Fitting a nanobody to Excisionase

The site on the target, Excisionase, poses a mixed chemical problem. Aromatic rings, which shed water readily, lie near acidic and basic side chains, which are costly to bury without a partner. The binder, a nanobody, has to accommodate both. All structures and binding effects here are computed, and none is measured.

Target sequence: MNMLEQYIKEVHSVTPYTESWTKQYGKDFLMVDLTVNCYGSLSRNERLFSVDEWEEAKKKGYYMA

Starting nanobody: QVQLVESGGGSVQAGGSLRLSCAASGYTLSDSFAGWFRQAPGKEREGVAALIGGMGRTYYADSVKGRFTVSLDNAKNTVYLQMNSLKPEDTALYYCAALPFRNRSKKSNPSKHYWGQGTQVTVSA

Predicted structure:
Amino acid sequence: MNMLEQYIKEVHSVTPYTESWTKQYGKDFLMVDLTVNCYGSLSRNERLFSVDEWEEAKKKGYYMA
Amino acid sequence: QVQLVESGGGSVQAGGSLRLSCAASGYTLSDSFAGWFRQAPGKEREGVAALIGGMGRTYYADSVKGRFTVSLDNAKNTVYLQMNSLKPEDTALYYCAALPFRNRSKKSNPSKHYWGQGTQVTVSA
Repeated sequence: MNMLEQYIKEVHSVTPYTESWTKQYGKDFLMVDLTVNCYGSLSRNERLFSVDEWEEAKKKGYYMA
Repeated sequence: QVQLVESGGGSVQAGGSLRLSCAASGYTLSDSFAGWFRQAPGKEREGVAALIGGMGRTYYADSVKGRFTVSLDNAKNTVYLQMNSLKPEDTALYYCAALPFRNRSKKSNPSKHYWGQGTQVTVSA
């Protein structure tokens, strides 16, 4: 199993990611700094989400990674 | 340090297909936003196709939707661009790029893009 649930424990920041190259995909992106719990292991990640992916992750309380 | 190496470019006739490869070292592509850009002579570099590794979510420019497919092989740490129904307008130097995600307290790559040197694709009428 290469994908595991990353449960969102704390969101430190959510910043629009508006680099010119991302606009060509017709989607809005966010750079999110967050702390996640994966099977008891806490880590702080800074990673890109599309707006759609971020809204889904917030609703579920986790994302797969 | 992150290195990206493209391959698979070449010359084909319109309607043909090519598959580009981008092998990464120094970083795992499943922890990145990775994708393909292109630049034709006299034009600005434009995004073509990208994915957020691990999640399988893909993104495409309108001009290539339905013709190009981006995918990731985790075992080979390689991102691919399958290009079908090629048109002369697709002629360009194709670059692989990656934005590694920063995770954990371990010092890792800064949040910046890494670029390959490019592979030429030429589509003749």

Residues are numbered sequentially along each chain, not by an antibody scheme. Every mutant changes the nanobody and is compared with the running best, initially the starting design. Mutations come in pairs, so neither alone can claim an outcome.

Where does the D31N, G54P mutant stand against the running best?

Result: Ahead in predicted binding, so both mutations are carried forward. In CDR2, G54 only grazes target M3, whereas P54 rests against target F49 and Y63. Binder I52 also gains contact with target W21, Y25 and L48. Proline may help by stiffening the loop and offering a nonpolar ring to the aromatics. In CDR1, D31 has no steady contact, and N31 just brushes target R47.

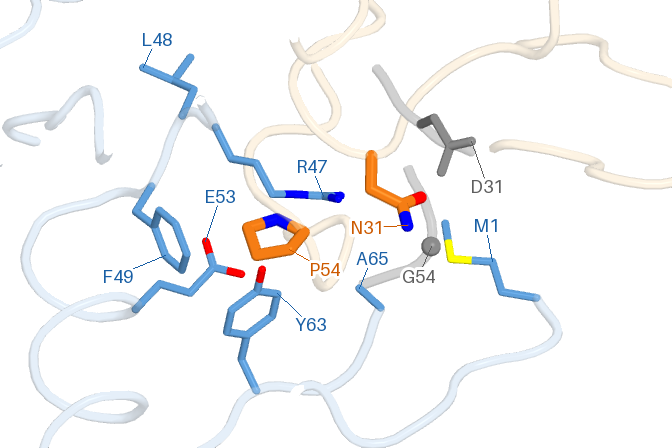
G54P and D31N near target R47, F49 and Y63, with old side chains gray, new ones orange and target residues blue. The close-ups each come from a single predicted structure, whose polar contacts are dashed; the description keeps to bonds found in a majority of the models.

What's the verdict on P54G with N103P?

Result: Unfavorable, with weaker predicted binding. No reliable pose emerges. Glycine removes the ring that meets target F49 and Y63, while proline constrains CDR3 where N103 only skims target R44 and N45. The starting design docks with G54, so glycine alone may not explain this.

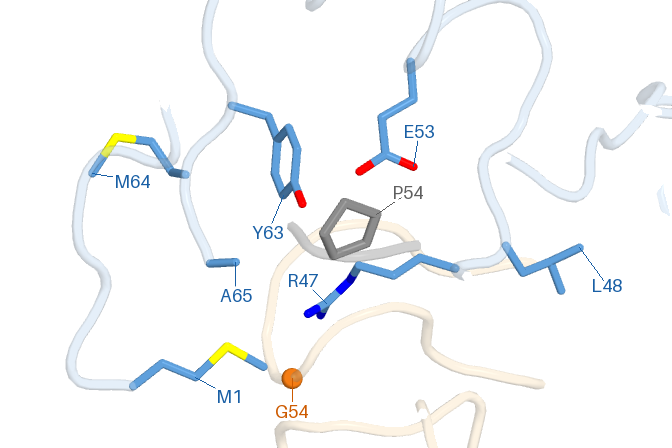
P54G laid onto the earlier pose, near target R47, L48 and Y63.

Do I52F and P54E make the association less stable?

Result: Yes, far less stable in the prediction, with no dependable pose. Binder I52, in CDR2, nestles among target W21, Y25, F29 and L48. Phenylalanine may be too large there, and glutamate brings a charge to where proline meets aromatic rings.

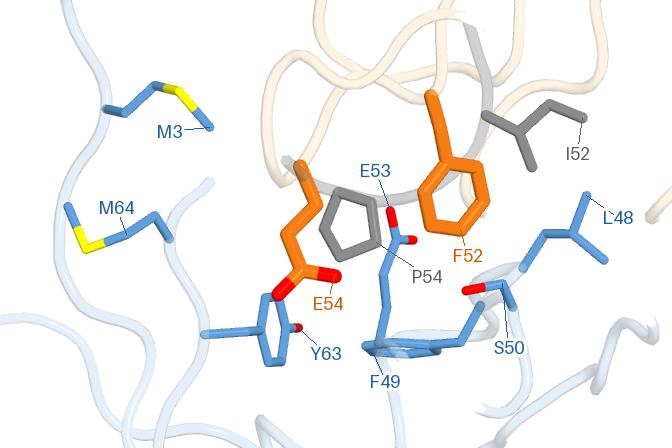
P54E and I52F near target L48, F49 and Y63.

What's the binding verdict on Y59I with R102Y?

Result: Unfavorable: weaker predicted binding. In CDR2, I59 keeps tyrosine's contact with target Y25 and F29 but loses target K27 and the hydrogen bond to target S50. In CDR3, R102 has a salt bridge and a backbone hydrogen bond with target E46, whereas Y102 makes no lasting contact. Losing these polar links is a plausible cause.

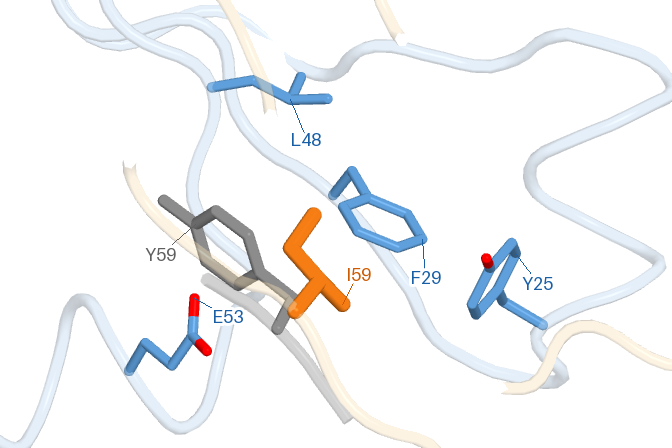
Y59I near target Y25 and F29, with the old binder laid onto the new pose.

Do M55G and R104L push affinity up or down?

Result: Down, as modelled. In CDR2, M55 lies against target M3 and M64 and has a backbone hydrogen bond with target E53, while glycine merely grazes target M3. In CDR3, L104 keeps the backbone bond to target R44 and ends arginine's close approach to that like charge, but forfeits the salt bridge to target D33.

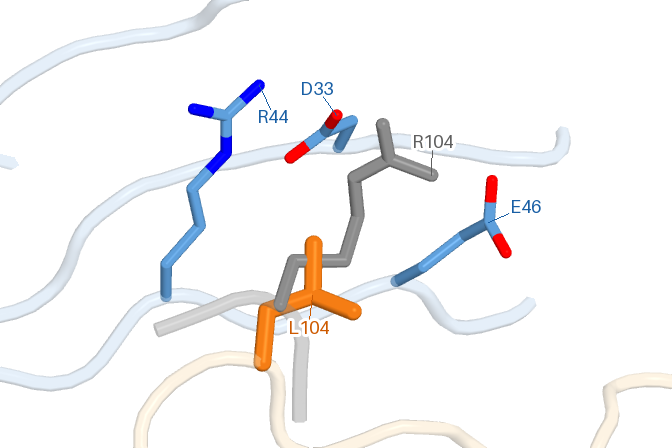
R104L beside target D33, R44 and E46.

Where does M55G with R104F stand against the running best?

Result: Behind in predicted binding. F104 spreads across target D33, R44, N45 and E46 and keeps the backbone bond, but cannot form a salt bridge. In both M55G mutants, binder I52 loses target W21 and Y25, and binder P54 loses target F49. This suggests that glycine loosens CDR2, though both also lack R104.

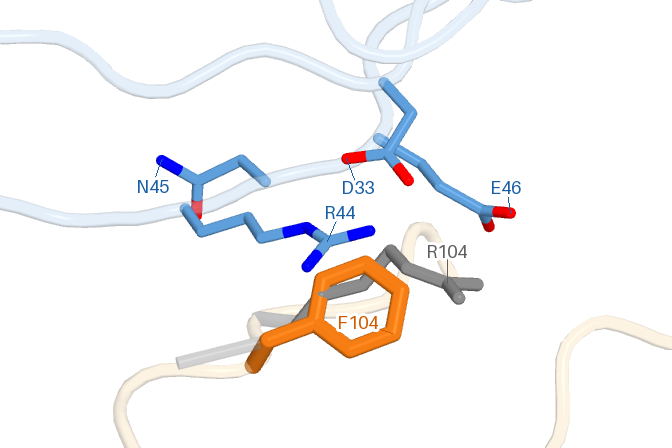
R104F beside target D33, R44, N45 and E46.

What's the verdict on A50W with R57F?

Result: Strongly unfavorable, with far weaker predicted binding and no trustworthy pose. Both sit in CDR2. A50 already touches target Y25, so tryptophan may have no room. R57 lies along target E53 and forms a salt bridge with target E56, a pairing phenylalanine cannot make.

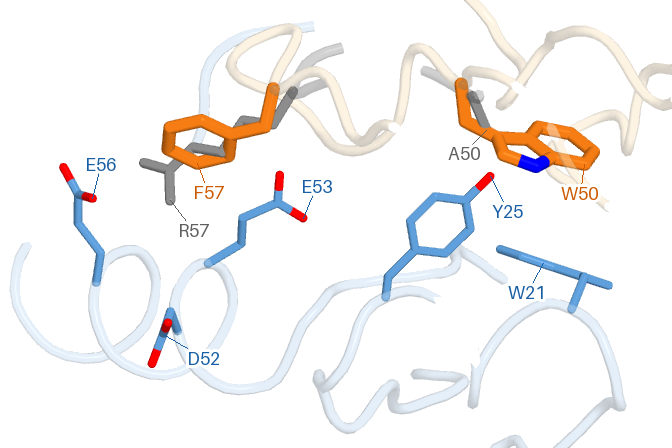
R57F and A50W near target W21, Y25, E53 and E56.

Do I52W and P54I make the association less stable?

Result: Yes, it is predicted to be much less stable, and the pose is uncertain. Both replacements are hydrophobic, so greasiness alone seems insufficient. Tryptophan may overfill the space beside target F29 and L48, while isoleucine gives up proline's backbone constraint.

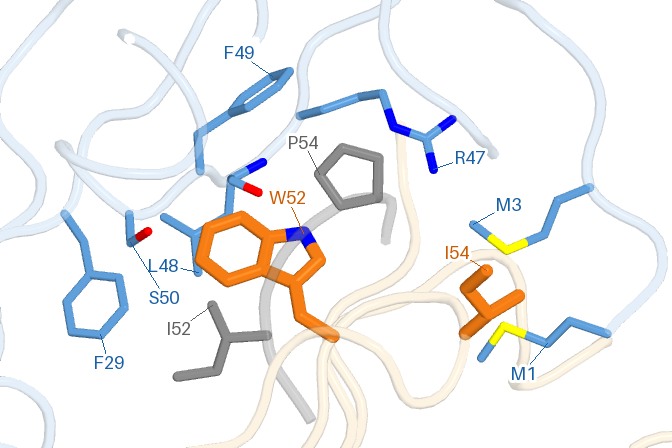
I52W and P54I laid onto the earlier pose, near target F29, L48 and F49.

What's the binding verdict on I52F with F101Y?

Result: Very unfavorable: far weaker predicted binding, with no reliable pose. F101, in CDR3, leans on target N45 and R47, and tyrosine adds a hydroxyl that may be hard to accommodate. Still, every mutant with a ring at binder position 52 fares very poorly, which points to crowding there.

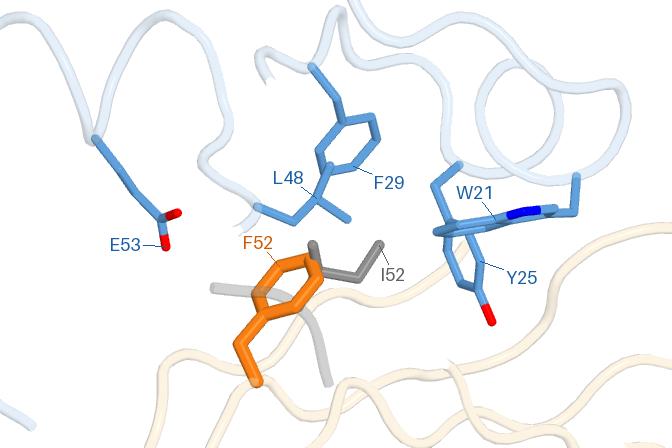
I52F near target W21, Y25, F29 and L48.

Do G56F and R57Y push affinity up or down?

Result: Down, in the prediction. In CDR2, G56 hardly reaches target E53, and F56 finds target M1 instead. Y57 still lies against target E53 but loses the salt bridge to target E56. A ring seems a poor substitute for a positive charge beside this acidic helix.

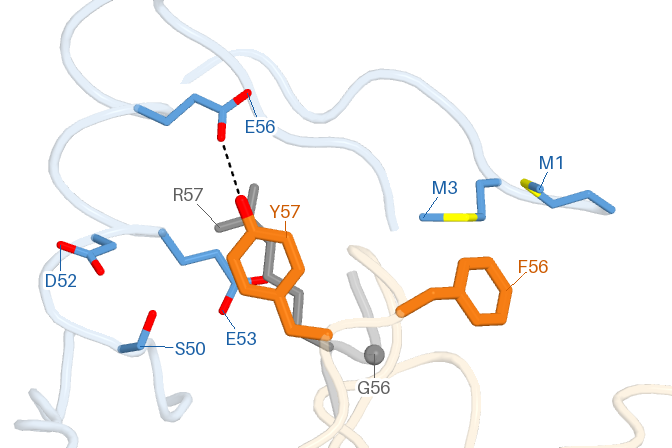
R57Y and G56F near target M1, E53 and E56.

Where does G56V with R57Q stand against the running best?

Result: Behind in predicted binding. V56 finds no steady partner, and Q57 touches target E53 without the salt bridge to target E56. Binder I52 and P54 also lose some aromatic contacts. The missing charge may again matter, but so may replacing the flexible glycine.

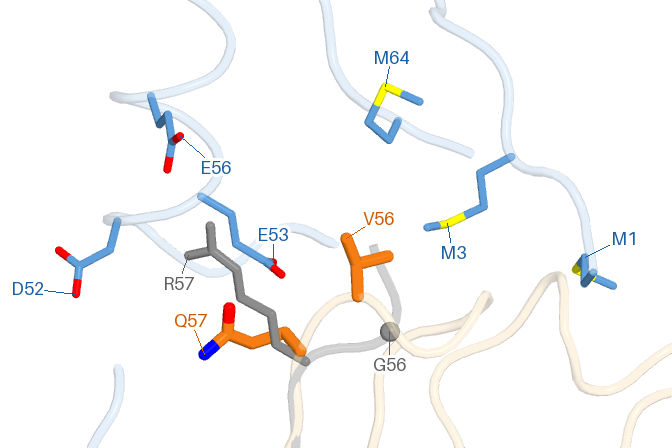
R57Q and G56V near target E53 and E56.

What's the verdict on Y59M with R104T?

Result: Strongly unfavorable, with far weaker predicted binding. Methionine cannot replace tyrosine's hydrogen bond to target S50, and threonine cannot form arginine's salt bridge to target D33. With no dependable pose, contacts cannot explain the size of the drop.

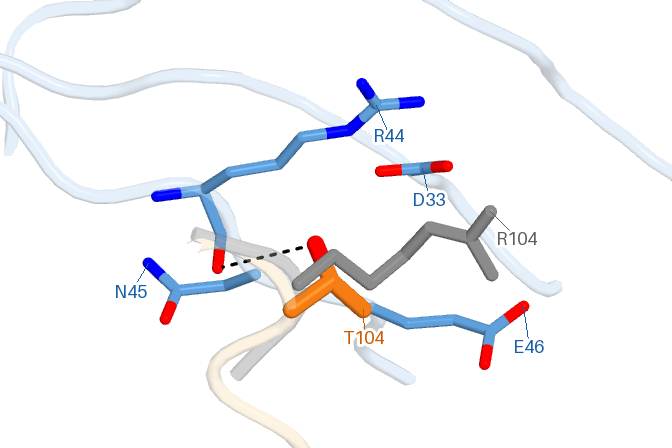
R104T near target D33, R44 and E46.

Do G56R and Y59F make the association less stable?

Result: Yes, it is predicted to be less stable, and the pose is unresolved. F59 keeps the ring but lacks the hydroxyl for bonding to target S50. R56 puts a positive charge where glycine skims target E53, yet the pair gains nothing, perhaps because this position favors glycine's flexibility.

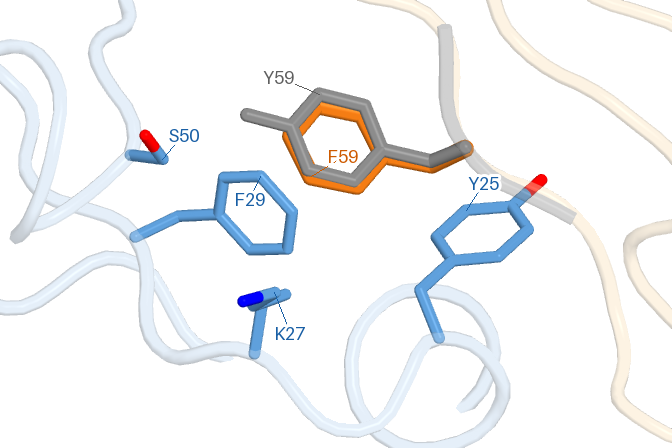
Y59F laid onto the earlier pose, near target Y25, K27, F29 and S50.

What's the binding verdict on F33N with S105N?

Result: Favorable: stronger predicted binding, and this becomes the running best. In CDR1, the smaller N33 keeps phenylalanine's contact with target W21. In CDR3, N105 rests against target R44 in place of serine's hydrogen bonds to that residue's backbone. Binder L99 gains target W21, and binder R102 gains a backbone hydrogen bond with target R47. The benefit may lie in this resettling, since the mutated residues' own contacts do not explain it.

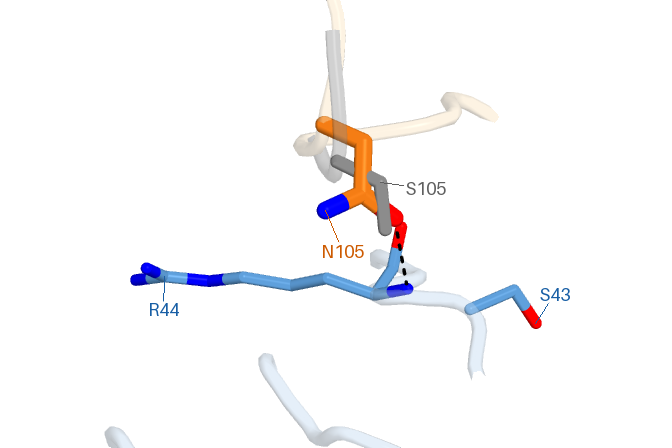
S105N beside target S43 and R44.

Do Y59N and H113T push affinity up or down?

Result: Up, as modelled, so both are carried forward. N59 stays against target Y25 and trades tyrosine's contacts with target F29 and S50 for a hydrogen bond to target K27. Position 59 thus seems to need a polar group more than a ring. In CDR3, H113 only brushes target W21, whereas T113 sits against it and forms a hydrogen bond. Binder A50 now reaches target W21 too.

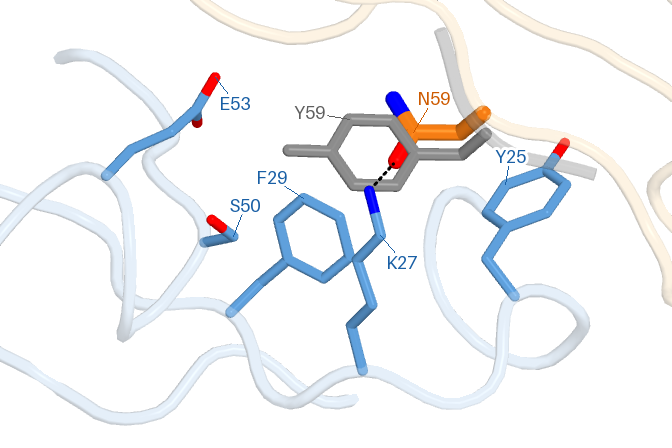
Y59N near target Y25, K27, F29 and S50.

Where does N33Y with N103V stand against the running best?

Result: Far behind in predicted binding. Y33 keeps target W21 and adds a hydrogen bond to target Y25, while V103, like asparagine, makes only glancing contact. But the pose shifts, and binder F37, E46 and A50 lose target S20, Q24 and W21, respectively. Tyrosine's new bond may come at the expense of the wider fit.

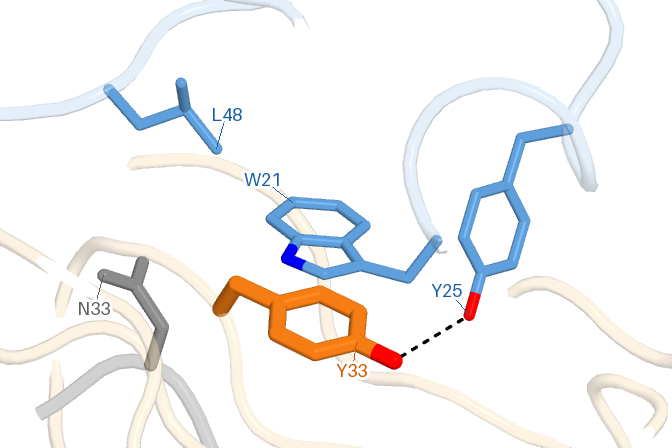
N33Y near target W21, Y25 and L48.

The best design overall carries D31N, F33N, G54P, Y59N, S105N and H113T. It has a confidently modelled interface and is predicted to bind far better than the start.

Final nanobody: QVQLVESGGGSVQAGGSLRLSCAASGYTLSNSNAGWFRQAPGKEREGVAALIGPMGRTNYADSVKGRFTVSLDNAKNTVYLQMNSLKPEDTALYYCAALPFRNRNKKSNPSKTYWGQGTQVTVSA

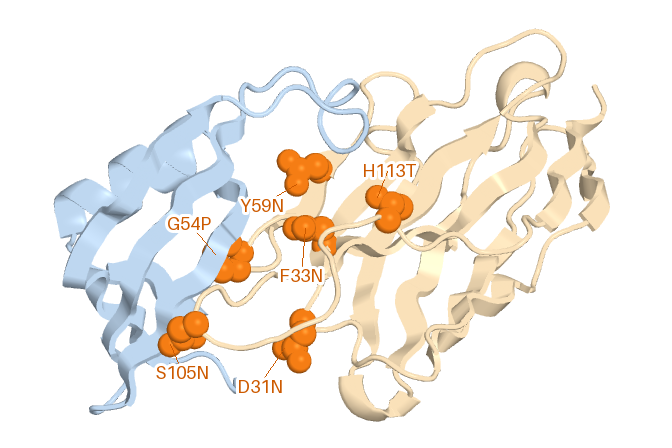
The whole final complex, with the target pale blue, the binder pale orange and side chains that differ from the start as orange spheres.

What does this target want from a binder? The predictions favor a close fit around its aromatic residues. Target W21 is surrounded by binder N33, F37, A50, A97, L99 and T113, with threonine supplying a hydrogen bond. A branched aliphatic I52 meets target Y25, F29 and L48, while a compact P54 and a flexible M55 cover target Y63. Position 59 favors a side chain that can hydrogen-bond, here asparagine reaching target K27.

The predictions also favor arginines facing the acids: binder R57 at target E53 and E56, binder R102 at target E46, and binder R104 at target D33 and E46. Binder R102 and R104 add backbone hydrogen bonds to the target's strand, with binder F101 lying against target R47.

They disfavor large rings at binder positions 50 and 52, tyrosine at 33, nonpolar residues at 59, and replacing P54, M55, G56 or those arginines. Each preference is an inference from paired mutations.